The target is replication factor A protein 3 from Sordariomycetes, possibly a single domain of it: MEPISTPRVSGRYIESYINKNVMIVGKVIQVRGTEALIDADGQISINLTAQEHLTPGNACQIIGKVNTDLSIKVLTSKDLGDNVDYNVVQSVVDATQQYREMFVFDN

The starting binder is a 118-residue nanobody: QVQLQESGGGLVQAGGSLRLSCTTSGFVDSVAWVSWFRQAPGEEREFVGRIFRDVGATRYADSVKGRFTISRDNAKNTFYLQMNSLKTEDTAVYYCAAKLWYEPDEYWGQGTQVTVSS

A model of the two together, with the target as the first chain:
């Protein structure tokens, strides 16, 4: 197992992860050509690097690298269907981020 | 091909407001989103915000959230950055950039200077 995990993020946390790999779950809003837009606590631009099957209206899980413009270059994706509770998704992200914040900023 | 031209920069007092424009021309129908960036002397270029052309949704950097608003006028192929409650640390050259749906590269404007005096 790698000692470094892929942190779960959303729009409110993504600025802290520039140039790092992240995991983000969001609703697919638009897909055209090599670009996509998802909603994950804010609108996130996604740069597709392979033939990703993203379905507008469904949830997706993206693992990718955050660019300096806060877009994400996809490494892998997974279609999560249309029955995802985004409030739960955000609660898990928030909990994960608070654990990392306490670990990093134990002051 | 898309060309971008910023305008509306200038000198403004802290607490004041300014509106920048980014006019796009050329192959504008393929524009997916327009982003605003800024760069102060000796610093790296910083993301300010983005608007998605078709849906109108916006996203802002934390440093400007609540003070800056991005909008568009698709009939004029123009995007706006409304900057309110300006601070001296907002002083920078502001750039707009367009991302097209089917191309990997972004197209950039020439930049417009914004100077916020105390």

The site covers the target's strands and loops from Gln30 to Leu37, Gly42 to Asn47 and Thr68 to Ser71, plus the helical residues Gly11, Ile14 and Glu15. Numbering is sequential along each chain, with no antibody scheme. Every structure and binding outcome here is predicted, and none is measured. Each trial modifies the best design so far, called the reference, and is compared with it.

Trial 1 changes phenylalanine 52 to leucine in CDR2, where the ring rests against the target's Leu37 and Gln43. If you make this substitution, predicted binding drops sharply. The variant has no reliable pose, so there are no new contacts to read. Leucine is also hydrophobic, which suggests that hydrophobicity alone is not enough here.

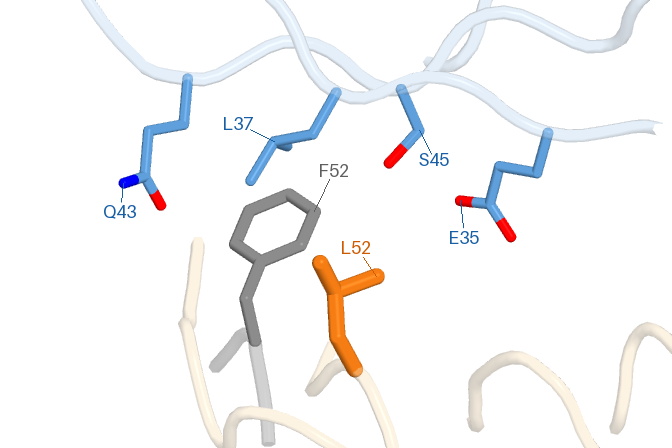
Phenylalanine 52 to leucine, with the old side chain gray, the new one orange, and target residues Glu35, Leu37, Gln43 and Ser45 blue. Dashes in these pictures mark polar contacts in a single prediction; only those that persist from model to model count as bonds in the text.

Trial 2 changes valine 55 to leucine. This CDR2 valine only grazes the target's Gln30 and Leu37. The substitution greatly weakens predicted affinity, and the binder cannot be placed with confidence. The longer side chain may not fit the loop, but such light contacts do not explain so large an effect.

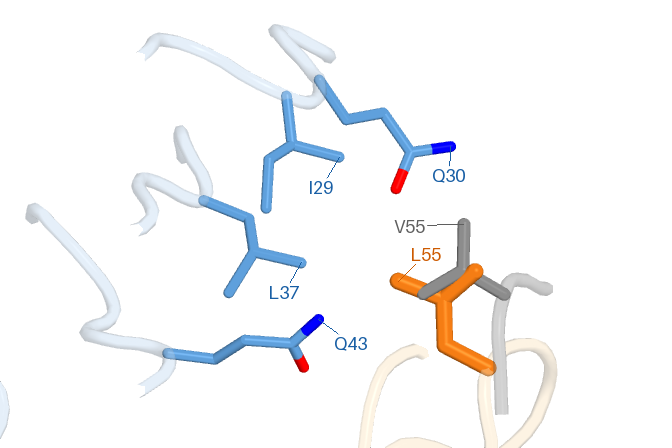
Valine 55 to leucine, with target residues Ile29, Gln30, Leu37 and Gln43.

Trial 3 changes arginine 59 to alanine in the framework. The arginine lies against the target's Gly11 and hydrogen-bonds to its backbone. The computed verdict is strongly destabilizing for binding, with no dependable pose. A methyl group has neither arginine's reach nor its hydrogen-bond donors, so an anchor is probably lost.

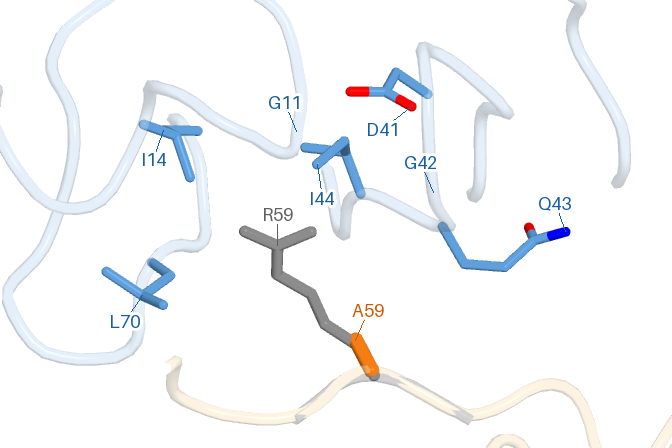
Arginine 59 to alanine, overlaid on the reference pose near target residues Gly11, Ile14, Gln43 and Ile44.

Trial 4 changes tryptophan 101 to tyrosine in CDR3, where the indole covers the target's Gln30, Arg32 and Glu35. With tyrosine there, modelled binding goes far down and the docking becomes uncertain. A smaller aromatic ring apparently cannot stand in for the indole on this polar patch.

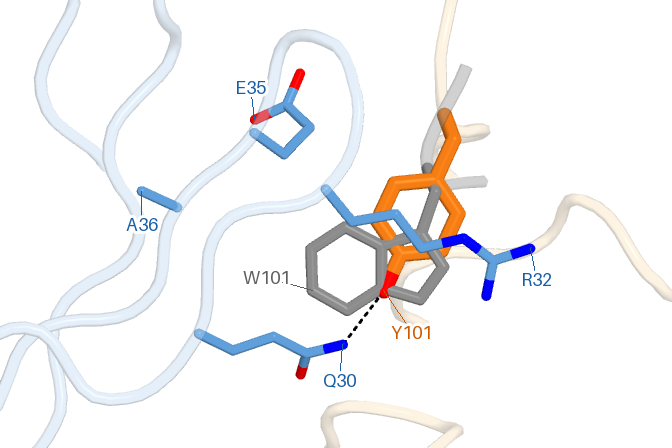
Tryptophan 101 to tyrosine, with target residues Gln30, Arg32, Glu35 and Ala36.

Trial 5 changes phenylalanine 52 to valine, replacing the ring beside the target's Leu37 and Gln43. Expected affinity is much weaker, and no convincing complex forms. Valine is short and branches near the backbone, so it may give up the packing while offering nothing polar in return.

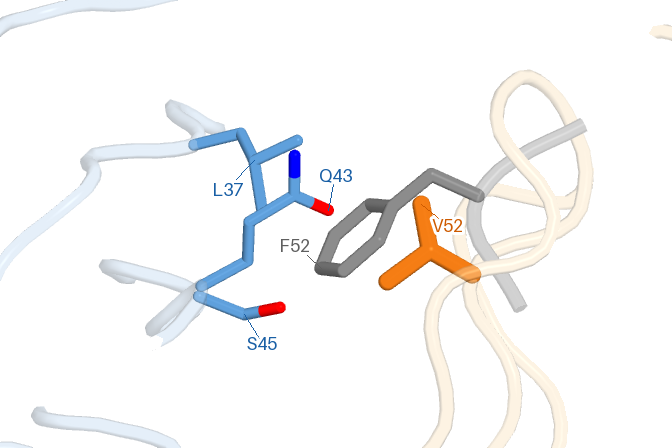
Phenylalanine 52 to valine, with target residues Leu37, Gln43 and Ser45.

Trial 6 changes phenylalanine 52 to isoleucine, at the same contact with the target's Leu37 and Gln43. This is predicted to be highly destabilizing, again without a trustworthy pose. Taken with leucine and valine, it suggests that branched aliphatic shapes suit this spot poorly.

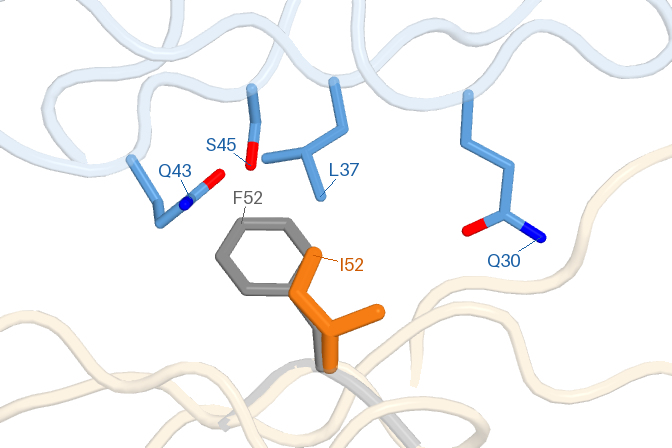
Phenylalanine 52 to isoleucine, overlaid on the reference pose near target residues Gln30, Leu37, Gln43 and Ser45.

Trial 7 changes tryptophan 101 to arginine, taking the indole off the target's Gln30, Arg32 and Glu35. Make this change and predicted binding falls steeply, leaving the pose unresolved. Arginine could in principle pair with the target's Glu35, but repulsion from the neighbouring Arg32 may matter more.

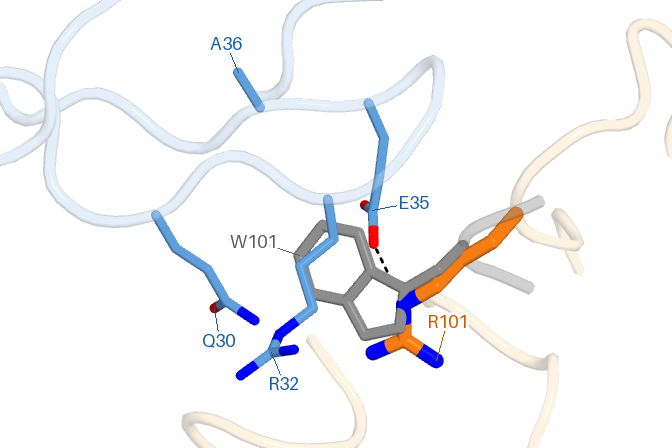
Tryptophan 101 to arginine, with target residues Gln30, Arg32, Glu35 and Ala36.

Trial 8 changes phenylalanine 52 to tyrosine, adding a hydroxyl to the ring that meets the target's Leu37 and Gln43. Computed affinity weakens greatly, and there is no reliable interface to inspect. The rigid ring may hold its hydroxyl where it lacks room or a partner.

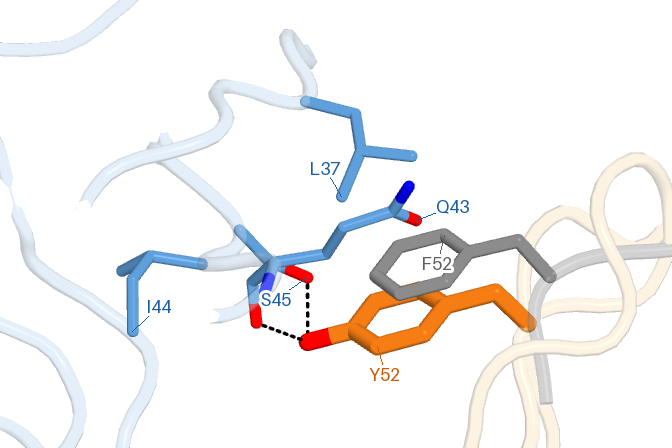
Phenylalanine 52 to tyrosine, with target residues Leu37, Gln43, Ile44 and Ser45.

Trial 9 changes arginine 50 to glutamine in CDR2. The arginine forms a salt bridge with the target's Asp69 and a hydrogen bond to its backbone. The prediction is severe destabilization, with no settled pose. Glutamine is shorter and neutral, so it probably cannot hold Asp69, which also has the binder's acidic Glu106 nearby.

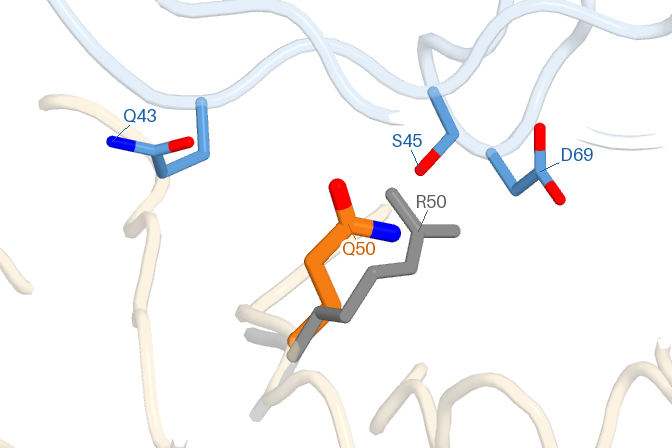
Arginine 50 to glutamine, with target residues Gln43, Ser45 and Asp69.

Trial 10 changes arginine 59 to tryptophan, replacing the side chain that touches and hydrogen-bonds to the target's Gly11. If you do this, modelled binding goes down a long way and the placement is unreliable. Since alanine fares similarly, the position likely depends on arginine's flexible reach and polar tip more than on bulk.

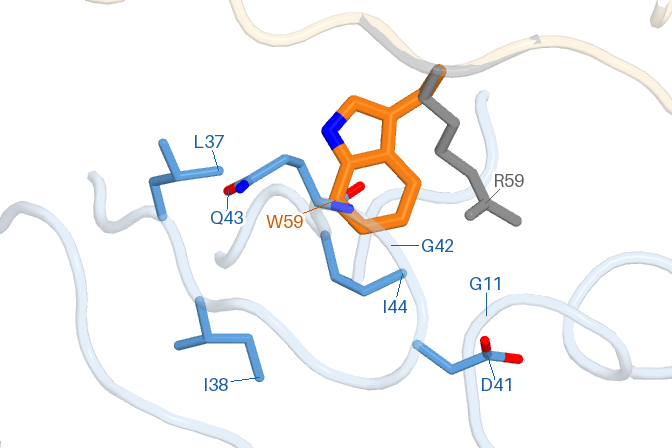
Arginine 59 to tryptophan, overlaid on the reference pose near target residues Gly11, Gly42, Gln43 and Ile44.

Trial 11 changes phenylalanine 52 to asparagine, putting a small amide where the ring contacts the target's Leu37 and Gln43. Predicted affinity stays about the same, so the starting design remains the reference.

Asn52 only brushes the target's Gln30 and Leu37. The binder's Arg50 loses its salt bridge to target Asp69 but gains a hydrogen bond to target Ser45, and binder Trp101 gains a backbone hydrogen bond with target Thr34. These gains may offset the losses, so a ring at position 52 does not appear essential.

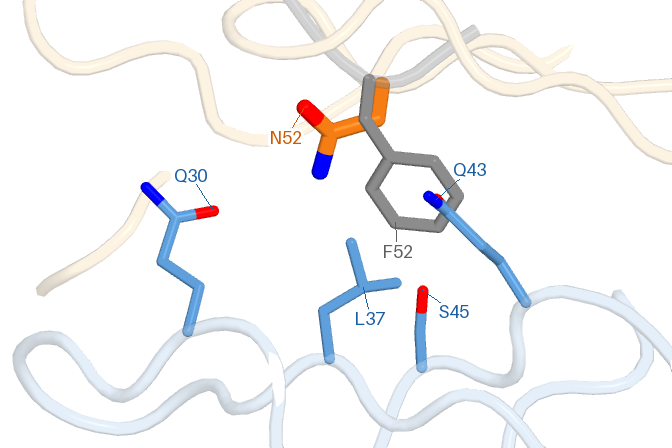
Phenylalanine 52 to asparagine, with target residues Gln30, Leu37, Gln43 and Ser45.

Trial 12 changes tryptophan 33 to tyrosine in CDR1, where the indole leans on the target's Glu35 and Ser45. The computed verdict is strongly stabilizing for binding, and this variant becomes the reference.

Tyr33 keeps both contacts and adds a hydrogen bond to the target's Glu35. The bonds from binder Arg50 to target Ser45 and from the binder's Trp101 backbone to target Thr34 appear here too. A phenolic hydroxyl is a good donor to a carboxylate, which probably explains much of the gain, and the slimmer ring may let its neighbours settle closer.

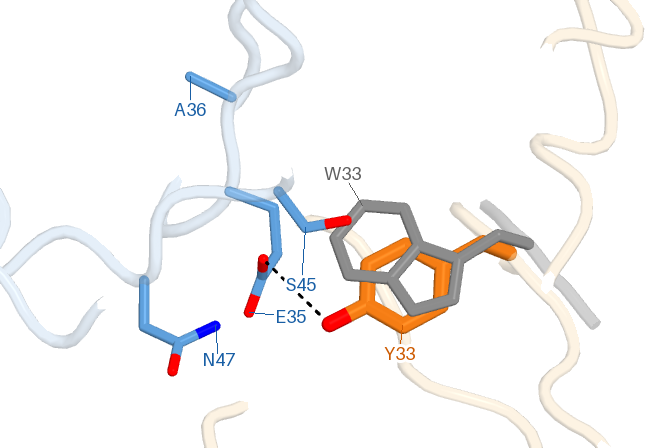
Tryptophan 33 to tyrosine, with target residues Glu35, Ala36, Ser45 and Asn47.

Trial 13 changes tryptophan 101 to histidine, with Tyr33 in place. Here the tryptophan covers the target's Gln30, Arg32 and Glu35, while its backbone hydrogen-bonds with Thr34. Put histidine there and predicted binding drops sharply, with no credible pose. The small imidazole presumably gives up contact area without supplying a compensating attraction.

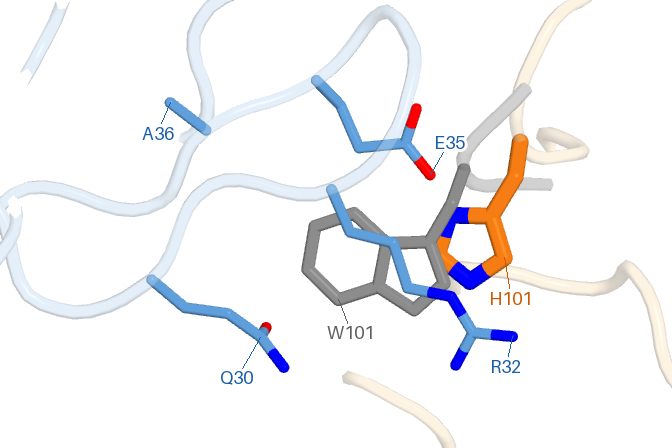
Tryptophan 101 to histidine, with target residues Gln30, Arg32, Glu35 and Ala36.

Trial 14 changes tryptophan 101 to glutamine, starting from those same contacts with the target's Gln30, Arg32, Thr34 and Glu35. This weakens expected affinity, and the reference stands.

Gln101 retains only the packing against target Arg32. The binder's Ala32 now meets target Glu35, but the hydrogen bonds from binder Tyr33 to target Glu35 and binder Asp54 to target Gln30 disappear, as does binder Tyr102's contact with target Arg32. A neutral amide seems to fit while holding the patch too loosely to preserve the surrounding bonds.

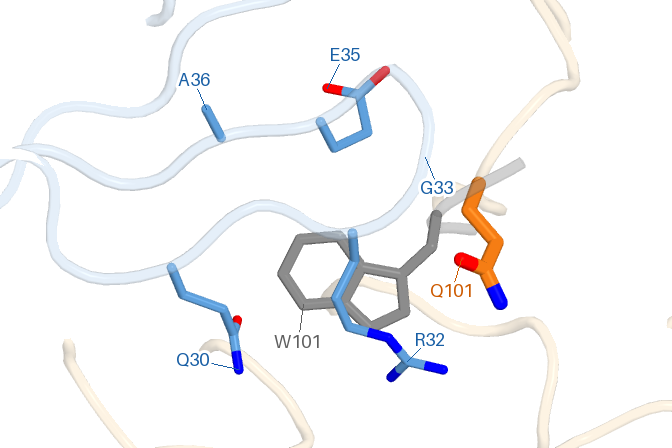
Tryptophan 101 to glutamine, with target residues Gln30, Arg32, Gly33 and Glu35.

Trial 15 changes phenylalanine 52 to tryptophan. In the current reference, the phenyl ring sits against the target's Leu37 and Ser45. The substitution is predicted to stabilize binding and is carried forward with Tyr33.

Trp52 reaches across the target's Glu35, Ala36, Leu37 and Ser45, and hydrogen-bonds to that serine. Binder Tyr33 loses its contact with target Ser45, and binder Asp54 loses its salt bridge with target Arg32. The indole's broader face and NH donor likely outweigh those costs. The other substitutions at 52 are all made alongside Trp33, so this benefit might depend on Tyr33.

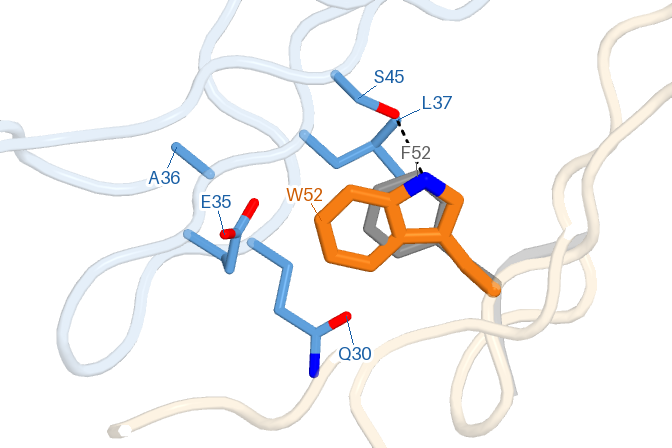
Phenylalanine 52 to tryptophan, with target residues Glu35, Ala36, Leu37 and Ser45.

Trial 16 changes tryptophan 101 to glutamate. The tryptophan still lies over the target's Gln30, Arg32 and Glu35, with backbone bonding to Thr34. If you make this substitution, predicted binding goes up, and the variant becomes the reference.

Glu101 keeps the backbone bonding to target Thr34 and the packing against target Arg32, with which it now forms a salt bridge. The binder's CDR1 also gathers around that arginine: Asp29 and Val31 make backbone hydrogen bonds to it, and Ala32 touches it. In exchange, binder Trp52 and Tyr102 stop packing against target Ser45 and Arg32 respectively, and binder Arg59 loses a hydrogen bond to the backbone of target Gln43. Charge pairing is the likely reason, since the similarly sized glutamine lowers predicted affinity, although that variant also lacks Trp52.

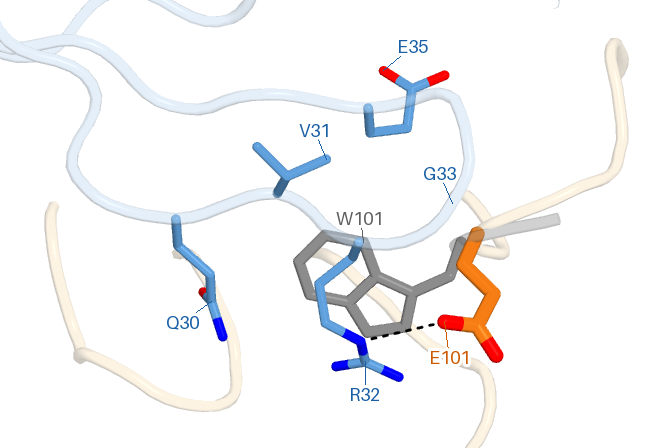
Tryptophan 101 to glutamate, with target residues Gln30, Arg32, Gly33 and Glu35.

The best design overall combines Tyr33, Trp52 and Glu101. It has a confidently modelled interface and is predicted to bind far better than the start: QVQLQESGGGLVQAGGSLRLSCTTSGFVDSVAYVSWFRQAPGEEREFVGRIWRDVGATRYADSVKGRFTISRDNAKNTFYLQMNSLKTEDTAVYYCAAKLEYEPDEYWGQGTQVTVSS

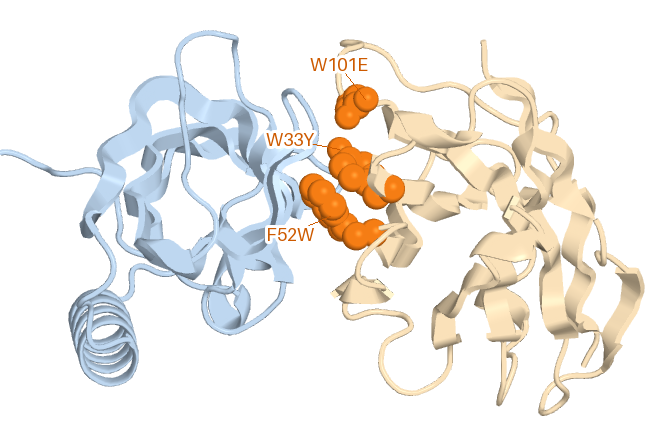
The whole final complex, with the target pale blue, the binder pale orange and the substituted side chains as orange spheres.

Against this target, the predictions favor a binder that gives the exposed charges specific partners. The target's Glu35 takes a hydrogen bond from binder Tyr33 and a salt bridge from binder Lys99. The target's Arg32 pairs with binder Glu101 and with Asp54, whose salt bridge is present again in the final complex, though neither Asp54 nor Lys99 is tested directly. At binder position 52, the preferred side chain is tryptophan, broad enough to cover the strand around target Leu37 and able to hydrogen-bond to target Ser45.

The predictions also favor keeping the binder's Arg50 for target Asp69, its Arg59 for the backbone of target Gly11, and valine over leucine at 55. They disfavor branched aliphatics or tyrosine at 52, and smaller rings, a neutral amide or a positive charge at 101.